The site on this KTSC domain-containing protein, from a Verrucomicrobiota bacterium, posed a problem of mixed chemistry. Aromatic rings lay among lysines, acids and accessible backbone, so an antibody Fv had to cover greasy surface without stranding the polar groups beside it. All structures and binding effects described here were inferred by computation, and none was observed experimentally.

The target sequence: MPRQKVTSSDIASIGYDEASGTLEIEFHATGLYRYFSVPRTVYDDLLATPSPGKFFRQNIKGKFAWEKVSSP

The starting heavy and light variable domains: VH: QVQLQQSGPELVRPGASVKISCKASGYTFTSYAMNWVKQRPGQGLEWIGWIAPYDGYTKYNEKFKGKATLTVDKSSSTAFMQLSSLTSEDSAVYFCATSDTHDLEYWGQGTTVTVSS VL: DIVMTQAAFSNPVTLGTSASISCRSSKSVEDDFAINSVYWYLQRPGQSPQLLIYRASNRASGVPDRFSGSGSGTDFALRISRVEAEDVGVYYCGQYYEYPLTFGTGTKLELK

Predicted structure:
């Protein structure tokens, strides 16, 4: 899935597949993760925020099923 | 308010299969995974797996692969778990639980499955 | 798999006094964001588990402030001030740091 690079100390890139509702987040430190059944609005808000790492901790972590895809 | 209503108790014979249901209301069913948890009498909690209702993607605890099959019906906001090749070790209370605002915050009332010869 | 270790019983407590329940994980459950993915549940007799504490120290909605969680890394505790009769049951800690998700075997809180 295509990912956009973002400016963040924690997050390198973010992608979303609307057909599956899958959010991909590449973290600088820990690698690539997938989050499942994520509303499009959550993805849009993650892209719009000035602090993607903070948004992730507050709105995504612990709320969606996840899978580690790869290490850095 | 979030509610998870599970199907009633099951009495089944060894070797059979059973399918239990979990009907969700009070939140957007497709936006959160549905988890299933096993509790044997006098024992702790075991995570079985989850299903993402949006596309039906599943993740299983390795211990339950081949035992449990998770499915959903989006039109009825209902999740299902089928247990196959039942043995006495499968006698337990089974819970569905969702991660709406916090990991596994809302739990169904449980479904008792009793496997007896 | 991450093993979550709890004692099977707490010391019996008198109504209105405090109790503390410990949970230890077999490896650190603290991520790079300093979030500890440890969760506490109360299961009262005949009921489903009720979430009390999420991410080690945050009370779930509607949970009285006499419940508090603490700890980091591998050592976690649930504290109950002014224990009430409705607090009787089994307390489980769980970790959501890595798959498979795992729970402790439960700690039964009993009144004197």
């Amino acid at each position: 899935m295509p990912r956009q690079k973002v400016t963040s100390s924690d997050i390198a890139s973010i992608g979303y597949d609307e057909a599956s509702g899958t959010l991909e987040i590449e973290f600088h430190a820990t690698g690539l993760y997938r989050y499942f059944s994520v509303p499009r609005t959550v993805y849009d808000d993650l892209l719009a925020t000035p602090s993607p790492g903070k948004f992730f901790r507050q709105n995504i972590k612990g709320k969606f099923a996840w899978e580690k895809v790869s290490s850095p | 308010q979030v509610q998870l209503q599970q199907s009633g108790p099951e009495l089944v014979r060894p070797g059979a299969s059973v399918k239990i249901s979990c009907k969700a209301s009070g939140y957007t069913f497709t936006s959160y995974a549905m988890n299933w948890v096993k509790q044997r009498p006098g024992q702790g909690l075991e995570w079985i797996g989850w299903i993402a209702p949006y596309d039906g993607y599943t993740k299983y605890n390795e211990k339950f692969k081949g035992k449990a099959t998770l499915t959903v019906d989006k039109s009825s906001s209902t999740a299902f778990m089928q247990l196959s090749s039942l043995t006495s070790e499968d006698s337990a209370v089974y819970f569905c639980a969702t991660s709406d605002t916090h990991d596994l915050e809302y739990w169904g009332q449980g479904t008792t499955v009793t496997v007896s010869s | 798999d991450i093993v979550m270790t709890q004692a099977a019983f707490s010391n019996p407590v008198t109504l209105g006094t405090s109790a503390s329940i410990s949970c230890r994980s077999s490896k650190s459950v603290e991520d790079d964001f300093a979030i500890n993915s440890v969760y506490w549940y109360l299961q009262r007799p005949g009921q489903s588990p009720q979430l009390l504490i999420y991410r080690a120290s945050n009370r779930a909605s509607g949970v009285p402030d006499r419940f508090s969680g603490s700890g980091s890394g591998t050592d976690f505790a649930l504290r109950i001030s002014r224990v009430e009769a409705e607090d009787v049951g089994v307390y489980y800690c769980g970790q959501y740091y890595e798959y498979p998700l795992t729970f402790g075997t439960g700690t039964k809180l009993e009144l004197k």

Numbering runs sequentially along each chain. Antibody residues are marked heavy or light, and unmarked residues belong to the target.

In the starting model, light F33 lay against the target's D10, F27 and helical residues F56 and R57, while light D31 paired with K61. Heavy CDR-H3 followed the target's loop at G62 and K63. Heavy W50 covered F36 and A65, heavy Y54 reached the stretch from E18 to G21, and light Y99 met W66. A script chose the replacements, and each variant was compared with the parent sequence, meaning the top-ranked design at that point.

Heavy D103->N with light D31->K, F33->S and Y96->I was predicted to weaken binding. The variant could not be placed reliably, so only the old contacts offered clues. Lysine put a positive charge where light D31 had paired with K61, and serine removed the ring resting against F27 and F56. Either could have hurt, but neither was separated from the changes at heavy D103, beside G62, and light Y96, near W66.

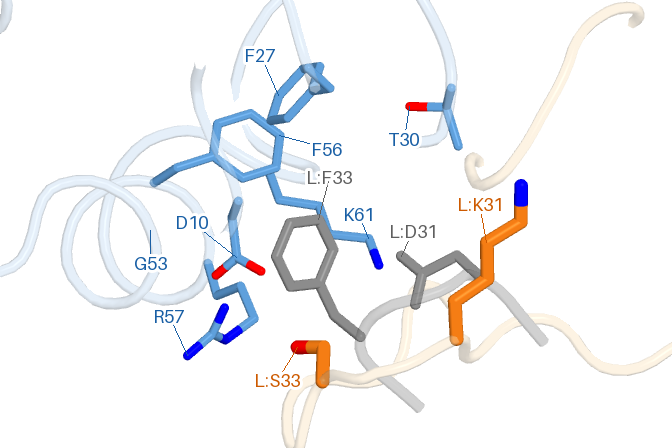
Light F33->S and D31->K near target F27, F56, R57 and K61, with old side chains gray, new ones orange and target residues blue. Dashes in these pictures mark polar contacts in a single prediction; the text follows the consensus of the predictions, so the two can differ.

A variant combining heavy Y32->L, P53->Y and D100->Y with light D32->L was far inferior by the score, and its docking was uncertain. Heavy Y32 had covered K63 and F64, light D32 had touched T30, and heavy P53 and D100 had only grazed the target. Losing one ring and inserting two elsewhere may have disrupted the fit of the heavy loops.

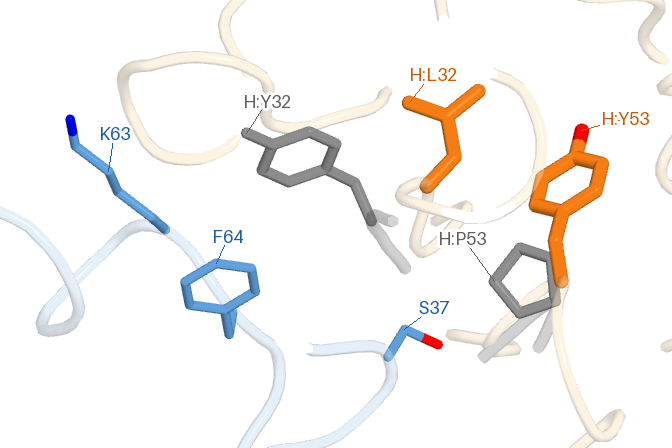
Heavy Y32->L and P53->Y overlaid on the parent's pose, with target S37, K63 and F64.

Heavy S31->N together with D55->A was expected to enhance affinity, and the pair became part of the parent sequence. Heavy N31 still met P39, and heavy A55 still met S20. The differences appeared next door: heavy Y54 gained a backbone hydrogen bond to S37, while heavy Y57 gained contact with S20 and lost its hydrogen bond to E67. Removing a carboxylate near the acidic E18 may have helped CDR-H2 settle, though the two replacements were not tested apart.

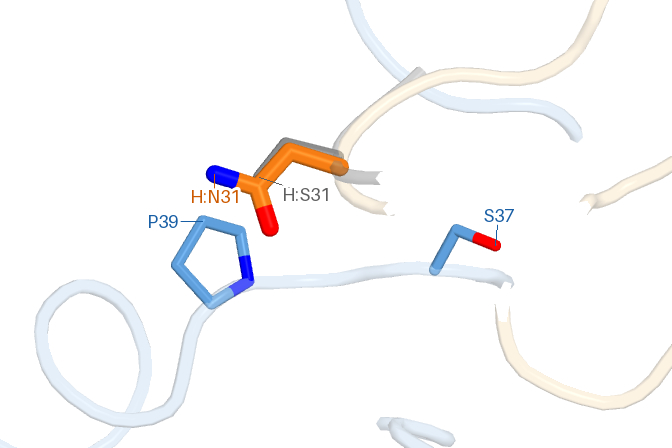
Heavy S31->N beside target S37 and P39.

Binding was predicted to weaken greatly with heavy P53->F, Y57->F and D103->E plus light F33->R. No dependable complex emerged. Arginine replaced a ring that had lain against F27 and F56, and would have brought its charge close to R57. That was a plausible liability, as was the added bulk at heavy 53, but the changes facing F36 and G62 could also have contributed.

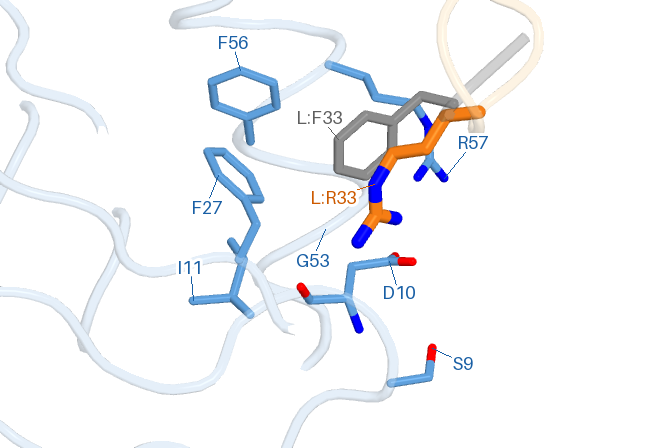
Light F33->R overlaid on the parent's pose, with target D10, F27, F56 and R57.

Heavy S99->Y, made alone, was inferior by the score. The serine had hydrogen-bonded to the backbone of K63, whereas the tyrosine merely leaned against that residue. A small hydroxyl group apparently suited this position in CDR-H3 better than a large ring did.

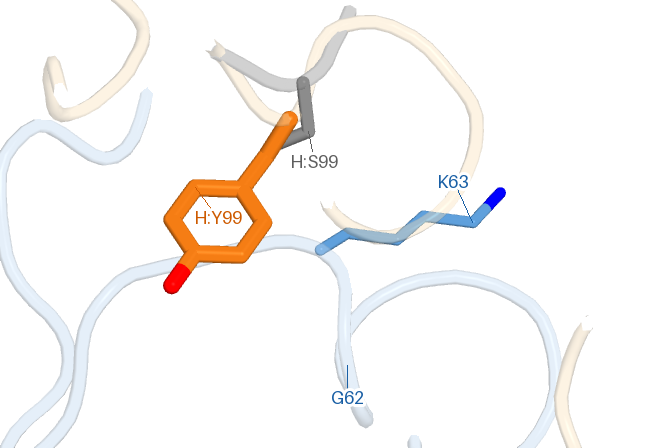
Heavy S99->Y beside target G62 and K63.

Heavy D100->L left predicted binding essentially unchanged. The aspartate had no persistent contact in this parent, and the leucine only brushed K63, so little was traded at the interface. The parent sequence was kept.

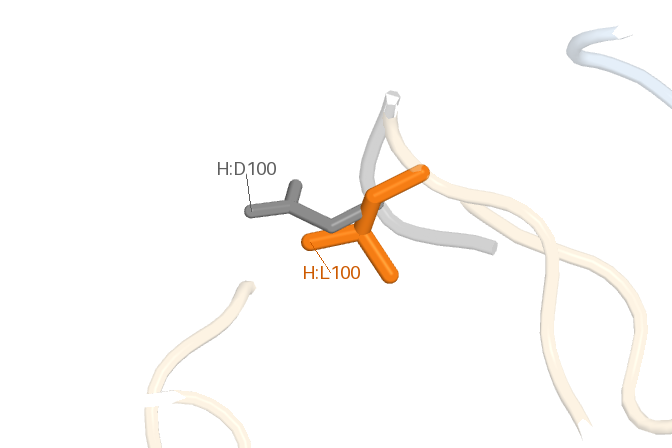
Heavy D100->L, with no target residue near enough to draw.

Light L101->F was predicted to strengthen binding and was carried forward. The leucine in CDR-L3 had made no lasting contact with the target, while the phenylalanine just reached W66. So slight a contact explained little, although the larger ring may also have filled space between the antibody's two domains.

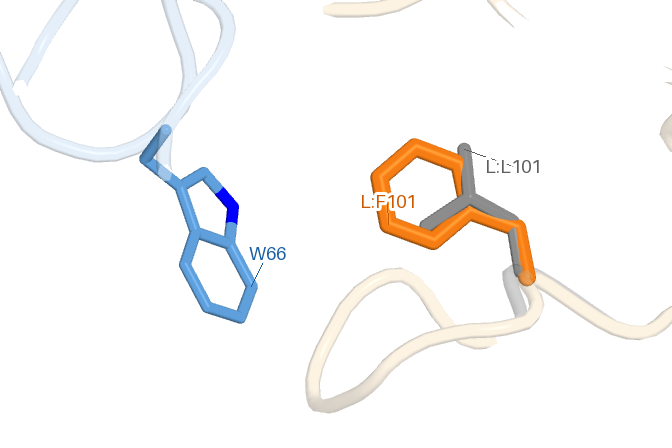
Light L101->F near target W66.

Heavy D100->L, tried again with light F101 now present, was superior by the score and was retained. Once more the leucine only skimmed K63, so the contacts did not explain the different result. The benefit may have depended on the new background, or on variation between predictions.

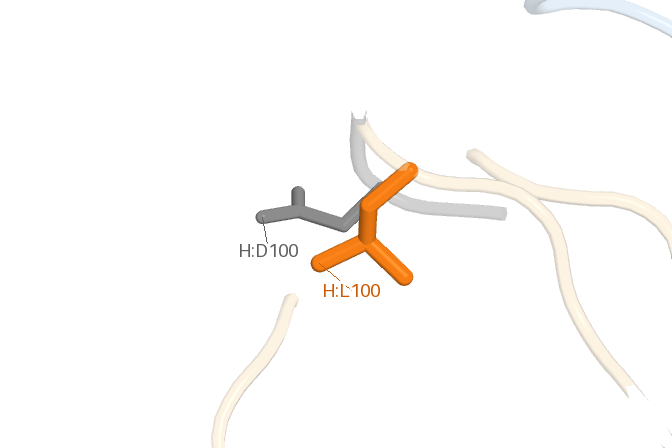
Heavy D100->L in the updated parent, with no target residue near enough to draw.

Pairing light F33->H with light Y99->V was expected to reduce affinity sharply, and left the binding geometry unresolved. Histidine offered a smaller, more polar ring to the F27 and F56 patch. Valine could not reproduce the tyrosine's reach, which had combined contact with W66 and a hydrogen bond to its backbone. Two aromatic contacts were altered at once, so their costs could not be separated.

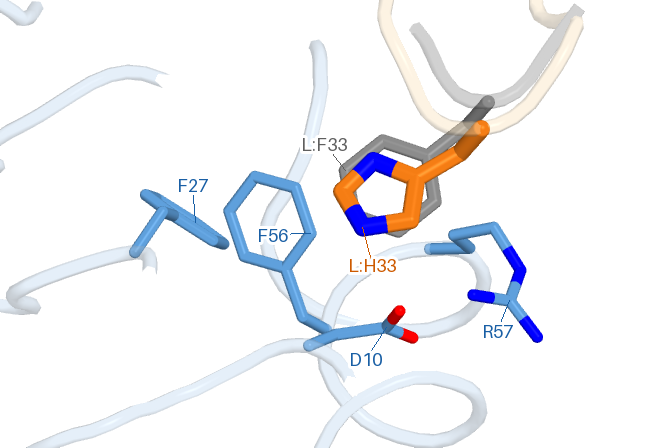
Light F33->H beside target D10, F27, F56 and R57.

Light R55->T scored about level with the parent and was not adopted. The arginine in CDR-L2 had hydrogen-bonded to the backbone of R57 and K61, and threonine made no sustained contact. Those bonds evidently added little net benefit, perhaps because water could serve the same backbone groups.

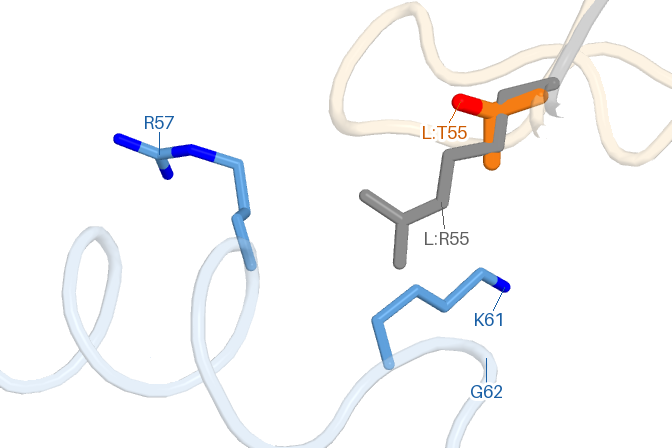
Light R55->T near target R57, K61 and G62.

Heavy P53->A and H102->G with light I35->G and Y99->P were predicted to weaken binding severely. The model found no trustworthy placement. Both heavy residues had been marginal contacts, but light I35 had rested against R57 and K61, and light Y99 had held W66. The variant stripped away those side chains, and its new glycines and shifted prolines may also have reshaped the loops.

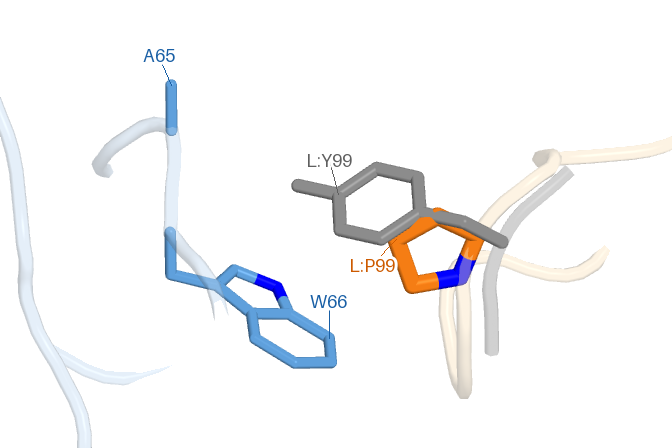
Light Y99->P beside target A65 and W66.

The combination of heavy N31->G and A52->V with light S37->T was markedly inferior by the score. Heavy G31 lost P39 and only grazed the target's S37, heavy V52 pressed more closely on F36, and light T37 stayed at the fringe of K61. Heavy Y54, though unchanged, lost its hydrogen bonds to E18 and S37 and its contact with G21. The branched valine may have pushed CDR-H2 out of position, or the glycine may have withdrawn neighbouring support.

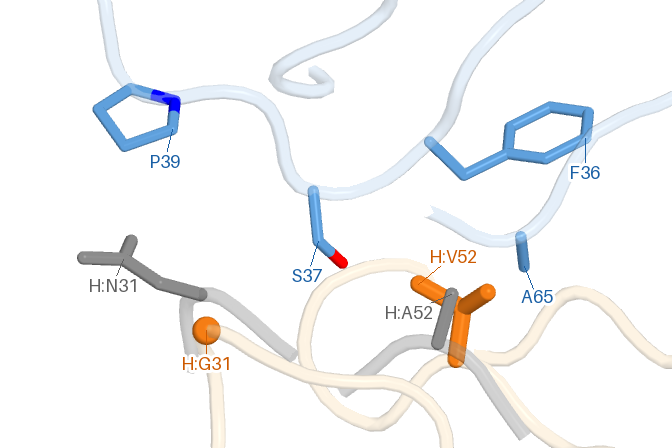
Heavy A52->V and N31->G near target F36, S37, P39 and A65.

Affinity was expected to rise with heavy Y57->H and T101->Q plus light D32->L and S37->D, and all four entered the parent sequence. Heavy Q101 hydrogen-bonded to K63, and light D37 formed a salt bridge with K61, where the earlier residues had made only glancing contact. Heavy H57 kept F36 but gave up S20, and light L32 remained against T30. The new polar partners for the two lysines were the likeliest explanation, although neither was isolated.

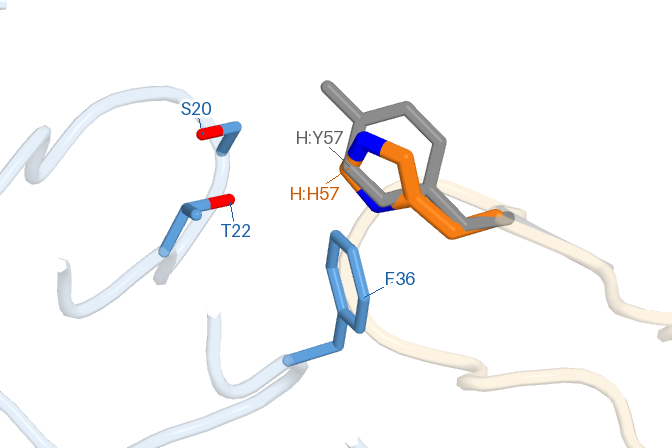
Heavy Y57->H near target S20, T22 and F36.

Light Y96->F made no appreciable difference to predicted affinity, and the tyrosine stayed. Both rings lay at the very edge of W66, suggesting that the hydroxyl did little for recognition.

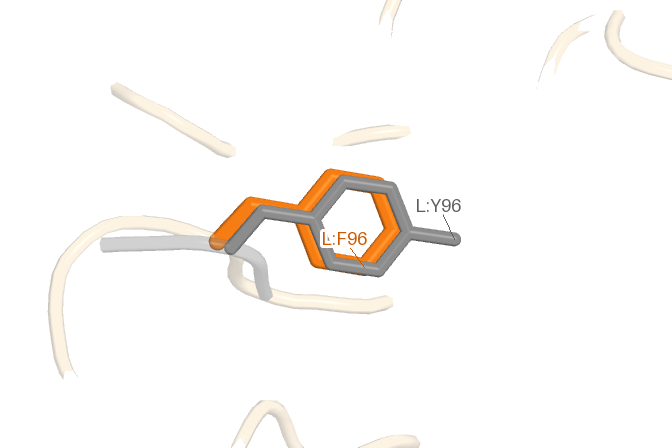
Light Y96->F, with no target residue near enough to draw.

Heavy A33->P and K59->R with light Y97->F also scored much like the parent, which was kept. Heavy P33 made fuller contact than the alanine had, meeting both F64 and A65. Heavy R59 remained peripheral to E67, as did light F97 to W66. The extra contact was either worth little or offset by the other replacements.

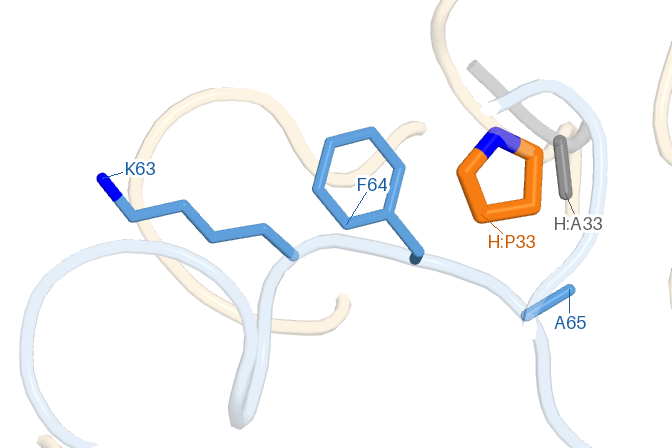
Heavy A33->P beside target K63, F64 and A65.

Heavy T30->I and D103->P with light Y97->H were predicted to strengthen binding and were adopted. Heavy I30 preserved a backbone hydrogen bond to S37, and light H97 still only brushed W66. Heavy P103 stayed against G62 but lost the backbone hydrogen bond there, consistent with proline's lack of an amide hydrogen. Elsewhere, light L32 gained F27 and light F33 gained G53. A stiffer CDR-H3 and a closer fit of CDR-L1 may have outweighed the lost bond, but no single replacement could be credited.

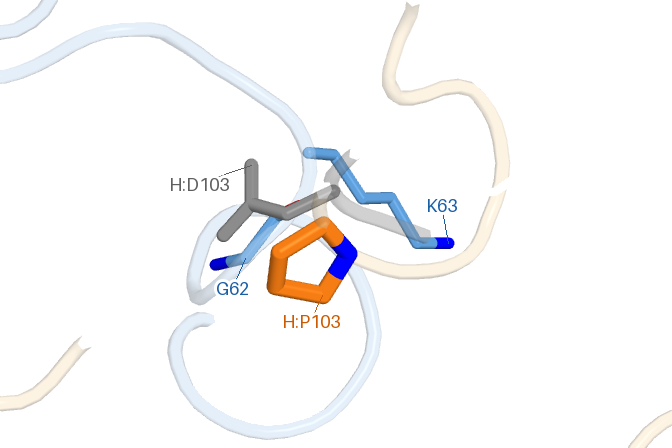
Heavy D103->P beside target G62 and K63.

This variant was the best overall, far superior to the starting design by the score, and its interface was modelled with confidence. It carried heavy I30, N31, A55, H57, L100, Q101 and P103, and light L32, D37, H97 and F101.

The final sequence: VH: QVQLQQSGPELVRPGASVKISCKASGYTFINYAMNWVKQRPGQGLEWIGWIAPYAGHTKYNEKFKGKATLTVDKSSSTAFMQLSSLTSEDSAVYFCATSLQHPLEYWGQGTTVTVSS VL: DIVMTQAAFSNPVTLGTSASISCRSSKSVEDLFAINDVYWYLQRPGQSPQLLIYRASNRASGVPDRFSGSGSGTDFALRISRVEAEDVGVYYCGQYHEYPFTFGTGTKLELK

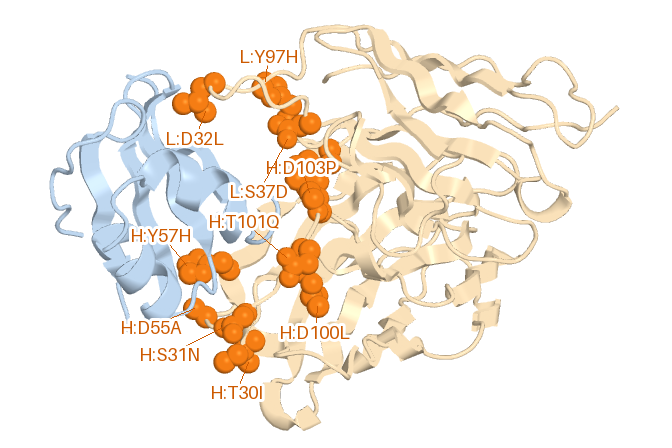
The final complex, with the target pale blue, the antibody pale orange and side chains that differ from the start shown as orange spheres.

The predictions favored hydrophobic cover for the target's aromatic residues: light F33 and L32 at the F27 patch, heavy W50 and H57 at F36, and light Y99 at W66. Around these they favored complementary polar groups, with acidic light D31 and D37 for K61, heavy Q101 for K63, and heavy K59 for E67, though that last salt bridge varied between models. Heavy Y54 held the E18 and S37 region through hydrogen bonds involving backbone, and light I35 covered R57 and K61. Light F101 and heavy L100 were favored despite scant contact, the latter in only one of two backgrounds.

The clearest thing to avoid was a bulky ring in place of heavy S99. Every variant that replaced light F33, light Y99 or heavy P53 also fared poorly, as did those with a lysine facing K61 or a valine at heavy 52, but each carried other replacements, so these remained cautions. Light R55 and the hydroxyl of light Y96 appeared dispensable. Overall, the models preferred an antibody that kept its aromatic contacts and gave the target's lysines suitable polar partners.